A minibinder against a Sphingobacterium RNA polymerase

A tyrosine, with its broad ring and polar tip, stands among phenylalanines and tryptophans on a helical face of the target, an RNA polymerase from Sphingobacterium, possibly represented by just one domain. All structures and outcomes described here were computed, and none has been checked by experiment.

Target sequence: MESNQVESQIEHKILRCLKDGDMQAFSLVYNFYWDGLYTFALRLMKEESLAQDVLHDVFTELWARHKRLNIQSSLKDYLFICTKNRCFKLLGKLRRLNELEEHLLLDIAVEHDELSYKELSDQLDGLLARLPTKTRAIFIMSREDDLSYKQIAKKMNLSIKSVEYHISKVLNKLRKAL

Starting binder, 78 residues: NERYEIIEKYFETLRELAKELIAKYNFSHRQISFMEVLLRIFKQYLESLNPDEISEEEFEKAEKLFKVIAELFQLIAQ

Folding the sequences together gives this model.
Amino acid sequence: MESNQVESQIEHKILRCLKDGDMQAFSLVYNFYWDGLYTFALRLMKEESLAQDVLHDVFTELWARHKRLNIQSSLKDYLFICTKNRCFKLLGKLRRLNELEEHLLLDIAVEHDELSYKELSDQLDGLLARLPTKTRAIFIMSREDDLSYKQIAKKMNLSIKSVEYHISKVLNKLRKAL
Amino acid sequence: NERYEIIEKYFETLRELAKELIAKYNFSHRQISFMEVLLRIFKQYLESLNPDEISEEEFEKAEKLFKVIAELFQLIAQ
Repeated sequence: MESNQVESQIEHKILRCLKDGDMQAFSLVYNFYWDGLYTFALRLMKEESLAQDVLHDVFTELWARHKRLNIQSSLKDYLFICTKNRCFKLLGKLRRLNELEEHLLLDIAVEHDELSYKELSDQLDGLLARLPTKTRAIFIMSREDDLSYKQIAKKMNLSIKSVEYHISKVLNKLRKAL
Repeated sequence: NERYEIIEKYFETLRELAKELIAKYNFSHRQISFMEVLLRIFKQYLESLNPDEISEEEFEKAEKLFKVIAELFQLIAQ
């Protein structure tokens, strides 16, 4: 459709500007996606203050890493995955991760033309749930605490190669699910 | 360090400007949240600096970031 092609071209231009550190492009991305991401985060977190904290983290991190962005899929999908991961990180800290897995998937799928997102989210959740406890813990440490592989290895009493193996296993599964 | 203190003053200026604008205008939650994100971005840059050794390049980057954020605050107020 013609409108979809125009939106895709605009998104690619915005992504190029964002990677160049254009704060105006950052502002456009924020204002365009905020409502959808906030609604999604609020359903996961059930509390407005926690959802706001998630969004603040997501967009602050987007800016911090703008030069390193390698988004080969849509920016929308990237931001929803970031938001979901941040929600899971926060729920893990609150020891509430298991409370939301089942309800999250149903609620997300119903409210948007996010059928492709639901499929991605289901695959990611399935991957996380099927991971051995050690592998999942290593992945969460990498995401949640921003720990280097060396630091994770020390905490888990593992070699750096073992940490790399676990992370590579998760990343390979994620790559197949995208 | 004089450069570090100036950059801290930039951050305080942005905080005060955000407070003044919020008091003057009726912003949505999205707009208020964006101002908080922008303040967070500046604060993170400030926290990344060595207070005792601020290069000319680091100082110039702080000035550019200050100007852009201040402009965005004014744009939000429109």

The binder began with its second helix lying against target residues including F26, Y30, W34, H56 and W63, and its third helix beside target M23. Each trial made one substitution in the binder and was compared with the reference, the best design up to that point.

1. S33D was predicted to be harmful. The serine, in the second helix, had rested against target W34 and hydrogen-bonded to target H56. With aspartate, the binder could not be placed reliably. A charged group is costly to shield from water, and this one probably suited the tryptophan's surroundings poorly.

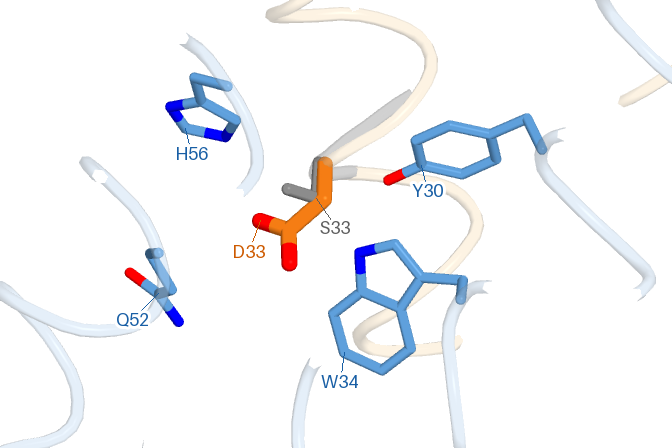
S33D near target Y30, W34, Q52 and H56, with the old side chain gray, the new one orange and target residues blue, as in all close-ups. Dashes in these pictures mark polar contacts in a single prediction; the text counts only contacts that most of the models share.

2. R40Y gave a better predicted binder and became the reference. The arginine, further along the second helix, had leaned on target H56 and formed a salt bridge with D57. Tyrosine gave up the bridge but covered both H56 and T60, while binder V37 shifted from target F59 to T60. The ring's broad surface apparently outweighed the ion pair.

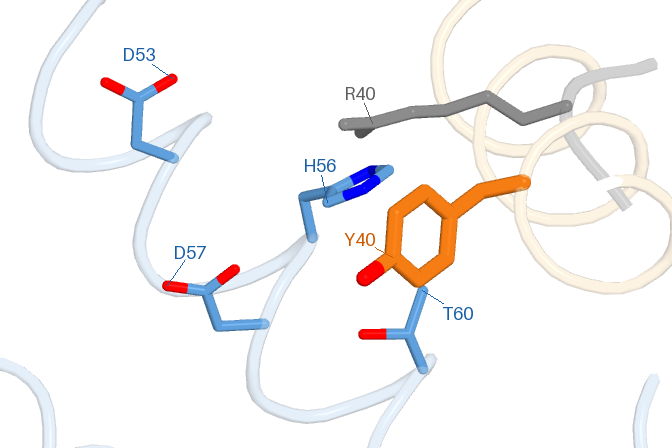
R40Y with target D53, H56, D57 and T60.

3. R30K was favored by the calculation and carried forward. In the reference, this second-helix arginine touched target W34 and hydrogen-bonded to N31 and, through backbone, to Y30. Lysine kept the Y30 bond, lay along N31, W34 and D35, bonded to the backbone of N31 and formed a salt bridge with D35, as arginine had in the starting model. Its slimmer tip may have fitted these polar groups more comfortably.

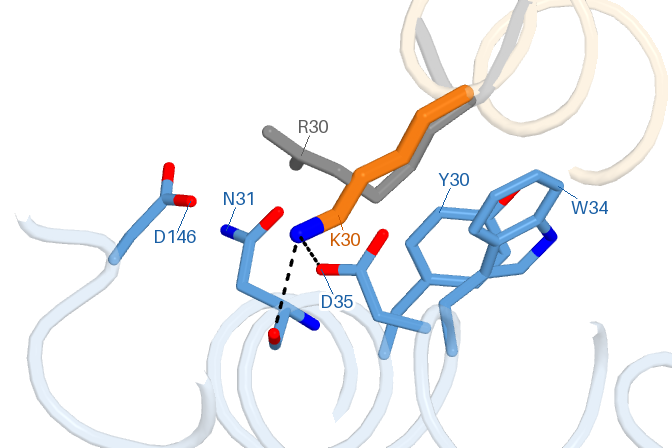
R30K with target Y30, N31, W34, D35 and D146.

4. L72F was expected to hurt. Leucine, in the third helix, had contacted target M23, and phenylalanine extended to Q24 and S27 as well. The added neighbors were polar, so the ring may have covered groups that it could not supply with hydrogen bonds.

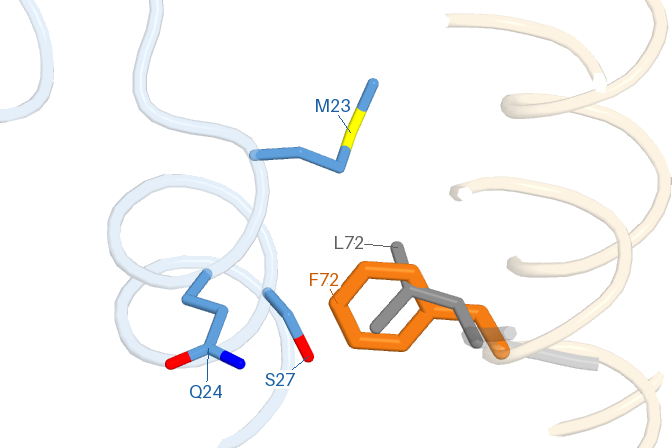
L72F with target M23, Q24 and S27.

5. E71L produced a poorer predicted binder. Both side chains at this third-helix position only grazed target Q24, and a hydrogen bond elsewhere, from binder H29 to target Q52, disappeared. Leucine probably left a greasy group exposed without gaining a partner, although the local contacts did not explain the more distant loss.

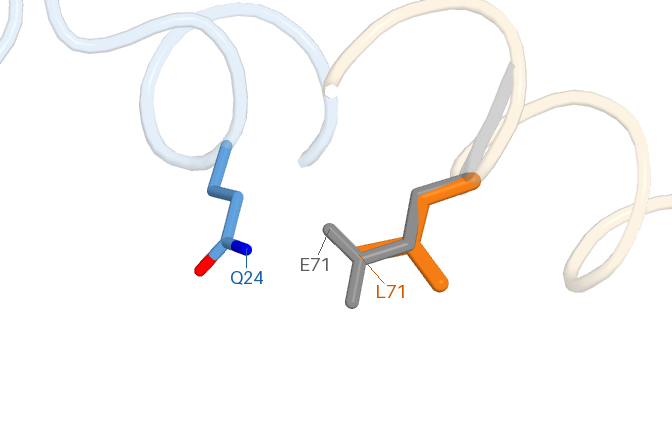
E71L with target Q24.

6. E36L was expected to give a much weaker binder. The glutamate, in the second helix, made only glancing contact with target H56 in the reference, yet the leucine variant had no dependable binding arrangement. So small a contact did not account for so large an effect.

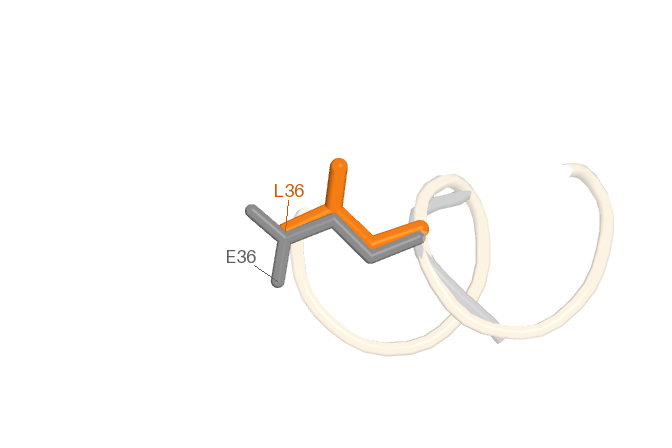
E36L, with no target residue near enough to be drawn.

7. V37Q was strongly disfavored by the calculation. Valine sat in the middle of the second helix, against target F26, H56 and T60, and with glutamine the model no longer settled on a convincing complex. A longer side chain ending in an amide was presumably hard to accommodate in this largely nonpolar space.

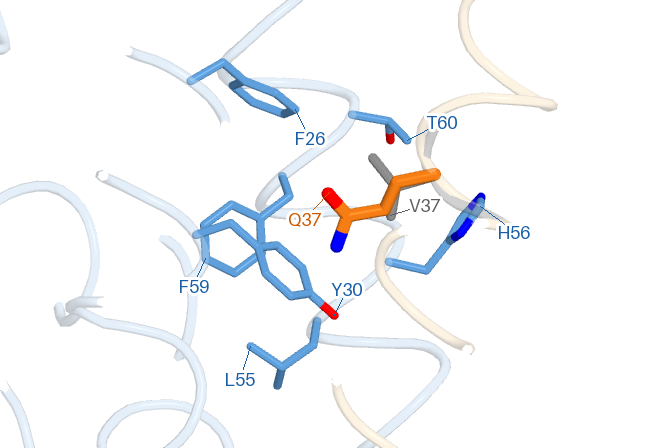
V37Q with target F26, Y30, L55, H56, F59 and T60.

8. E71D was predicted to be harmless, with no clear gain, and the reference stood. The shorter acid lost even the glutamate's faint touch on target Q24. That contact therefore seemed dispensable, and the contrast with leucine suggested that polarity mattered more here than reach.

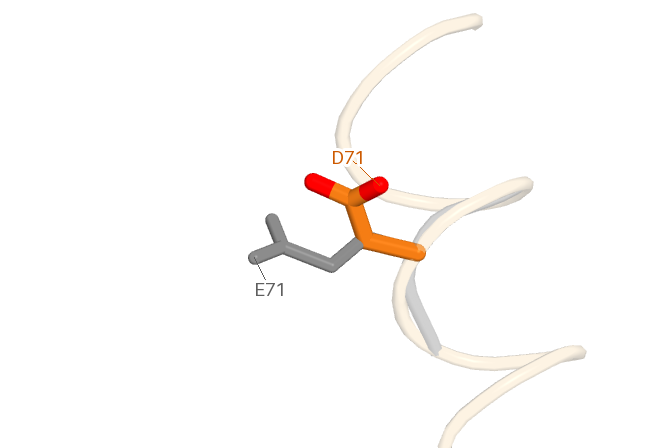
E71D, with no target residue within drawing range.

9. I41E was predicted to be very harmful. Isoleucine, in the second helix, had nestled against target M23, F26 and W63, whereas the glutamate variant could not be positioned with any certainty. Burying a carboxylate among a methionine and aromatic rings would strip it of water without offering a countercharge, a likely cause of the decline.

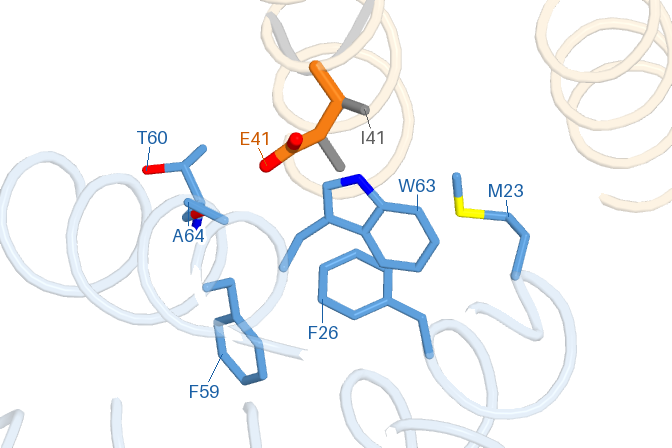
I41E with target M23, F26, F59, T60, W63 and A64.

10. L72E was expected to give a stronger binder and was adopted as the reference. Glutamate preserved leucine's contact with target M23 and added a hydrogen bond to S27 and a salt bridge with R175. It seemed to suit a boundary between nonpolar and polar surface, its stem meeting the methionine and its tip finding partners that leucine and phenylalanine could not use.

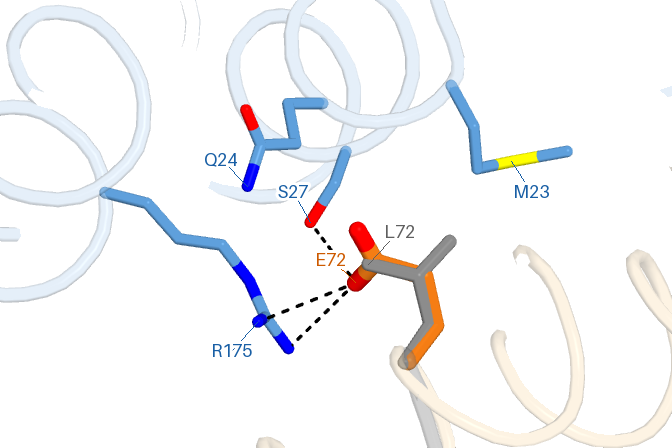
L72E with target M23, Q24, S27 and R175.

11. F34L was disfavored by the calculation. The binder's phenylalanine, in the second helix, had spread across target F26, S27 and Y30. Leucine retained the contact and backbone hydrogen bond with Y30 but lost the other two neighbors. Being hydrophobic was apparently insufficient without the ring's reach.

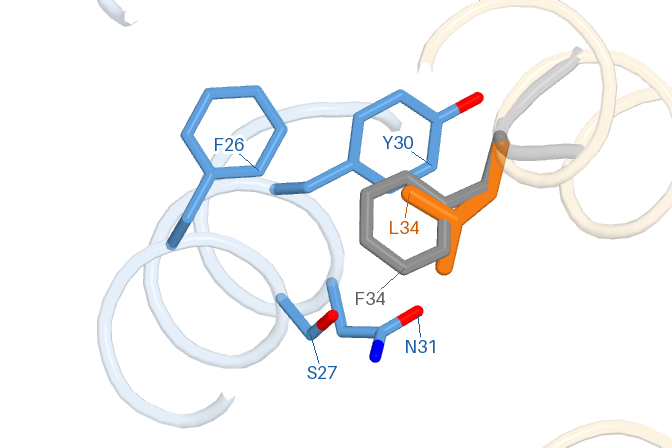
F34L with target F26, S27, Y30 and N31.

12. H29I was predicted to be helpful, and the reference was updated to include it. Histidine, near the start of the second helix, had contacted target W34, while isoleucine lay against both W34 and Q52. The closer fit along the glutamine was a plausible source of the gain.

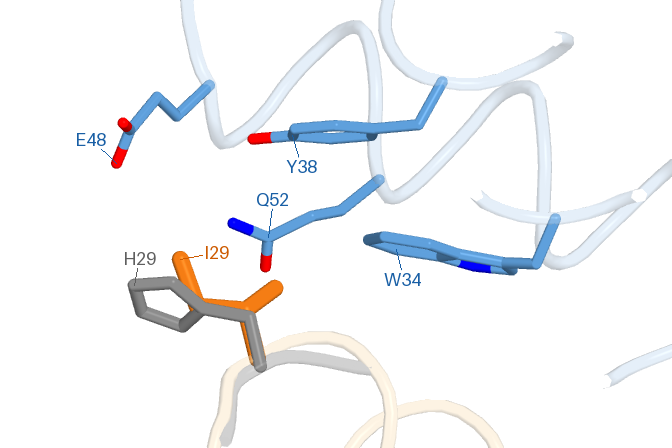
H29I with target W34, Y38, E48 and Q52.

13. V68A was expected neither to help nor to hurt, so valine stayed. Alanine at this third-helix position still touched target M23, as valine had. The extra methyl groups of valine seemed to contribute little.

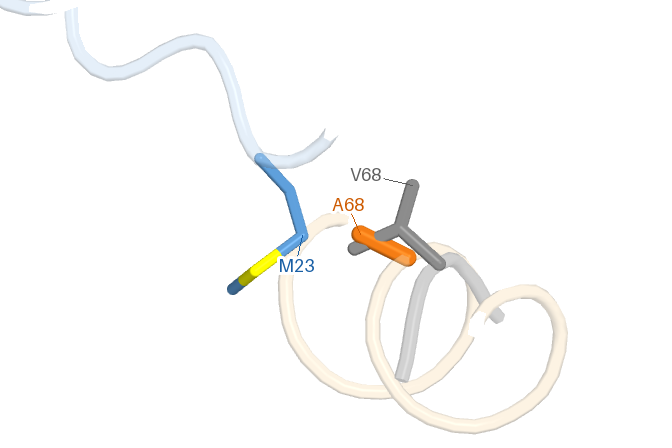
V68A with target M23.

14. S33D, now made in the later reference, gave a much poorer predicted binder. Serine here only brushed target Y30, W34 and Q52. Aspartate pressed against Q52, and binder L38 lost its contact with target F26. Together with trial 1, this suggested that even a lightly engaged serine could occupy a place where added bulk or negative charge disturbed the fit.

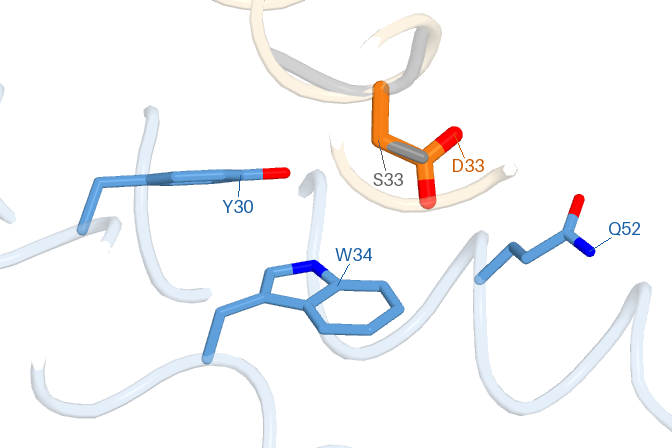
S33D with target Y30, W34 and Q52.

15. F34V was expected to hurt severely. Where phenylalanine had spanned target F26, S27 and Y30, valine left the binder without a well-defined placement. It is shorter than leucine and less suited to a helix, and the decline from phenylalanine through leucine to valine pointed to a need for a large side chain.

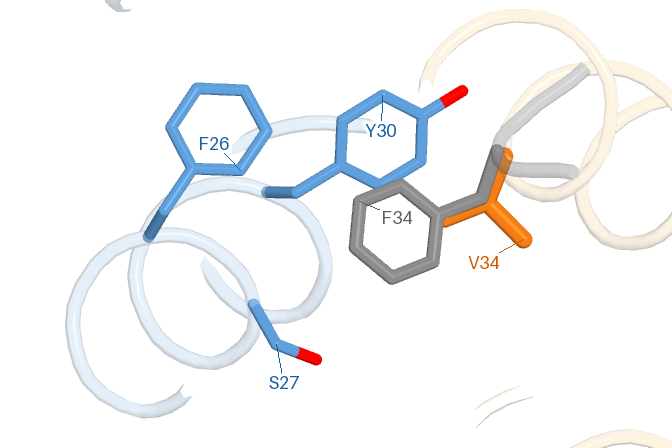
F34V with target F26, S27 and Y30.

16. K30A was expected to yield a weaker binder. Alanine kept the backbone hydrogen bond to target Y30 and a contact with W34, but everything lysine had done at N31 and D35, including the salt bridge, was gone. The loss implied that the long, charged side chain added something beyond the backbone's contribution.

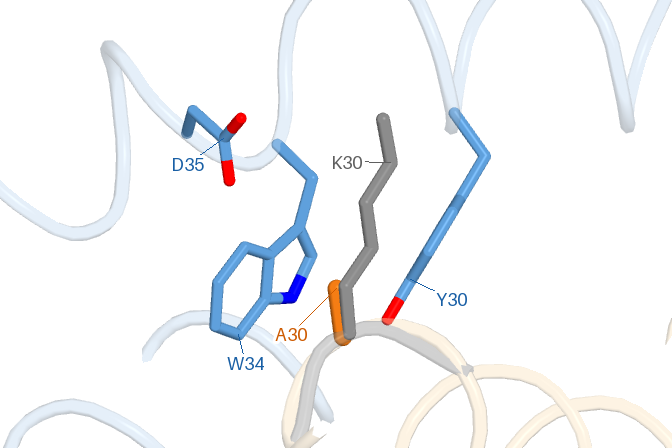
K30A with target Y30, W34 and D35.

17. E72S was predicted to be harmful. In this comparison glutamate lay against target M23 and hydrogen-bonded to S27, although its bridge to R175 was not seen. Serine scarcely reached M23 and made no bond to S27. The position seemed to require length as well as polarity.

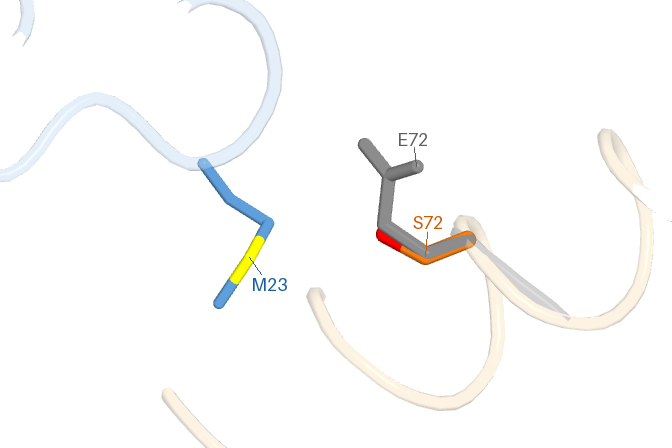
E72S with target M23.

18. I29Q was about neutral in the calculation and was not kept. Glutamine maintained isoleucine's contact with target Q52 but lost the one with W34. The position thus tolerated a polar side chain, and lying against Q52 may have mattered more than touching the tryptophan.

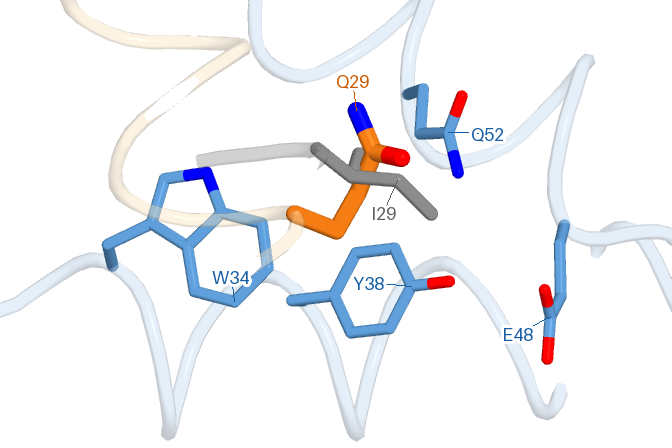
I29Q with target W34, Y38, E48 and Q52.

The best design overall carried H29I/R30K/R40Y/L72E. It was a far better predicted binder than the starting design, and its interface was modelled with confidence.

Final sequence: NERYEIIEKYFETLRELAKELIAKYNFSIKQISFMEVLLYIFKQYLESLNPDEISEEEFEKAEKLFKVIAEEFQLIAQ

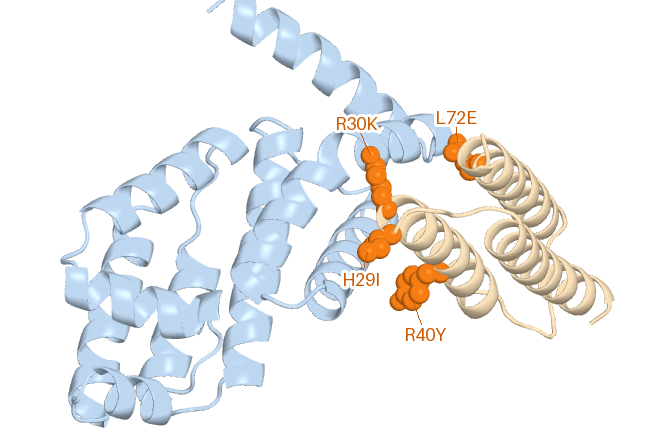
The final complex, with the target pale blue, the binder pale orange and the side chains that differ from the start as orange spheres.

The predictions favored a hydrophobic core on the binder's second helix: a large aromatic at position 34 across target F26, S27 and Y30, a compact nonpolar residue at 37 against F26, H56, F59 and T60, and a branched hydrophobe at 41 against F26 and W63. Binder L38, never varied, joined this core at target M23 and F26. Tyrosine at 40 was preferred to arginine over target H56 and T60.

Around the core, the calculations favored long side chains with nearby polar partners: lysine at binder position 30 for target N31 and D35, and glutamate at 72 for target M23 and S27. Position 29 accepted isoleucine or glutamine against target Q52, and 68 accepted valine or alanine. Serine at 33, glutamate at 36 and an acid at 71 were best retained, despite their sparse contacts. Binder K61 remained near the like charge of target K67, a possible repulsion that no trial examined.

The changes to avoid, according to the predictions, were polar or charged groups at 37 and 41, smaller side chains at 34, aspartate at 33, leucine at 36 or 71, phenylalanine at 72, and shortening 30 or 72 until they no longer reached their partners.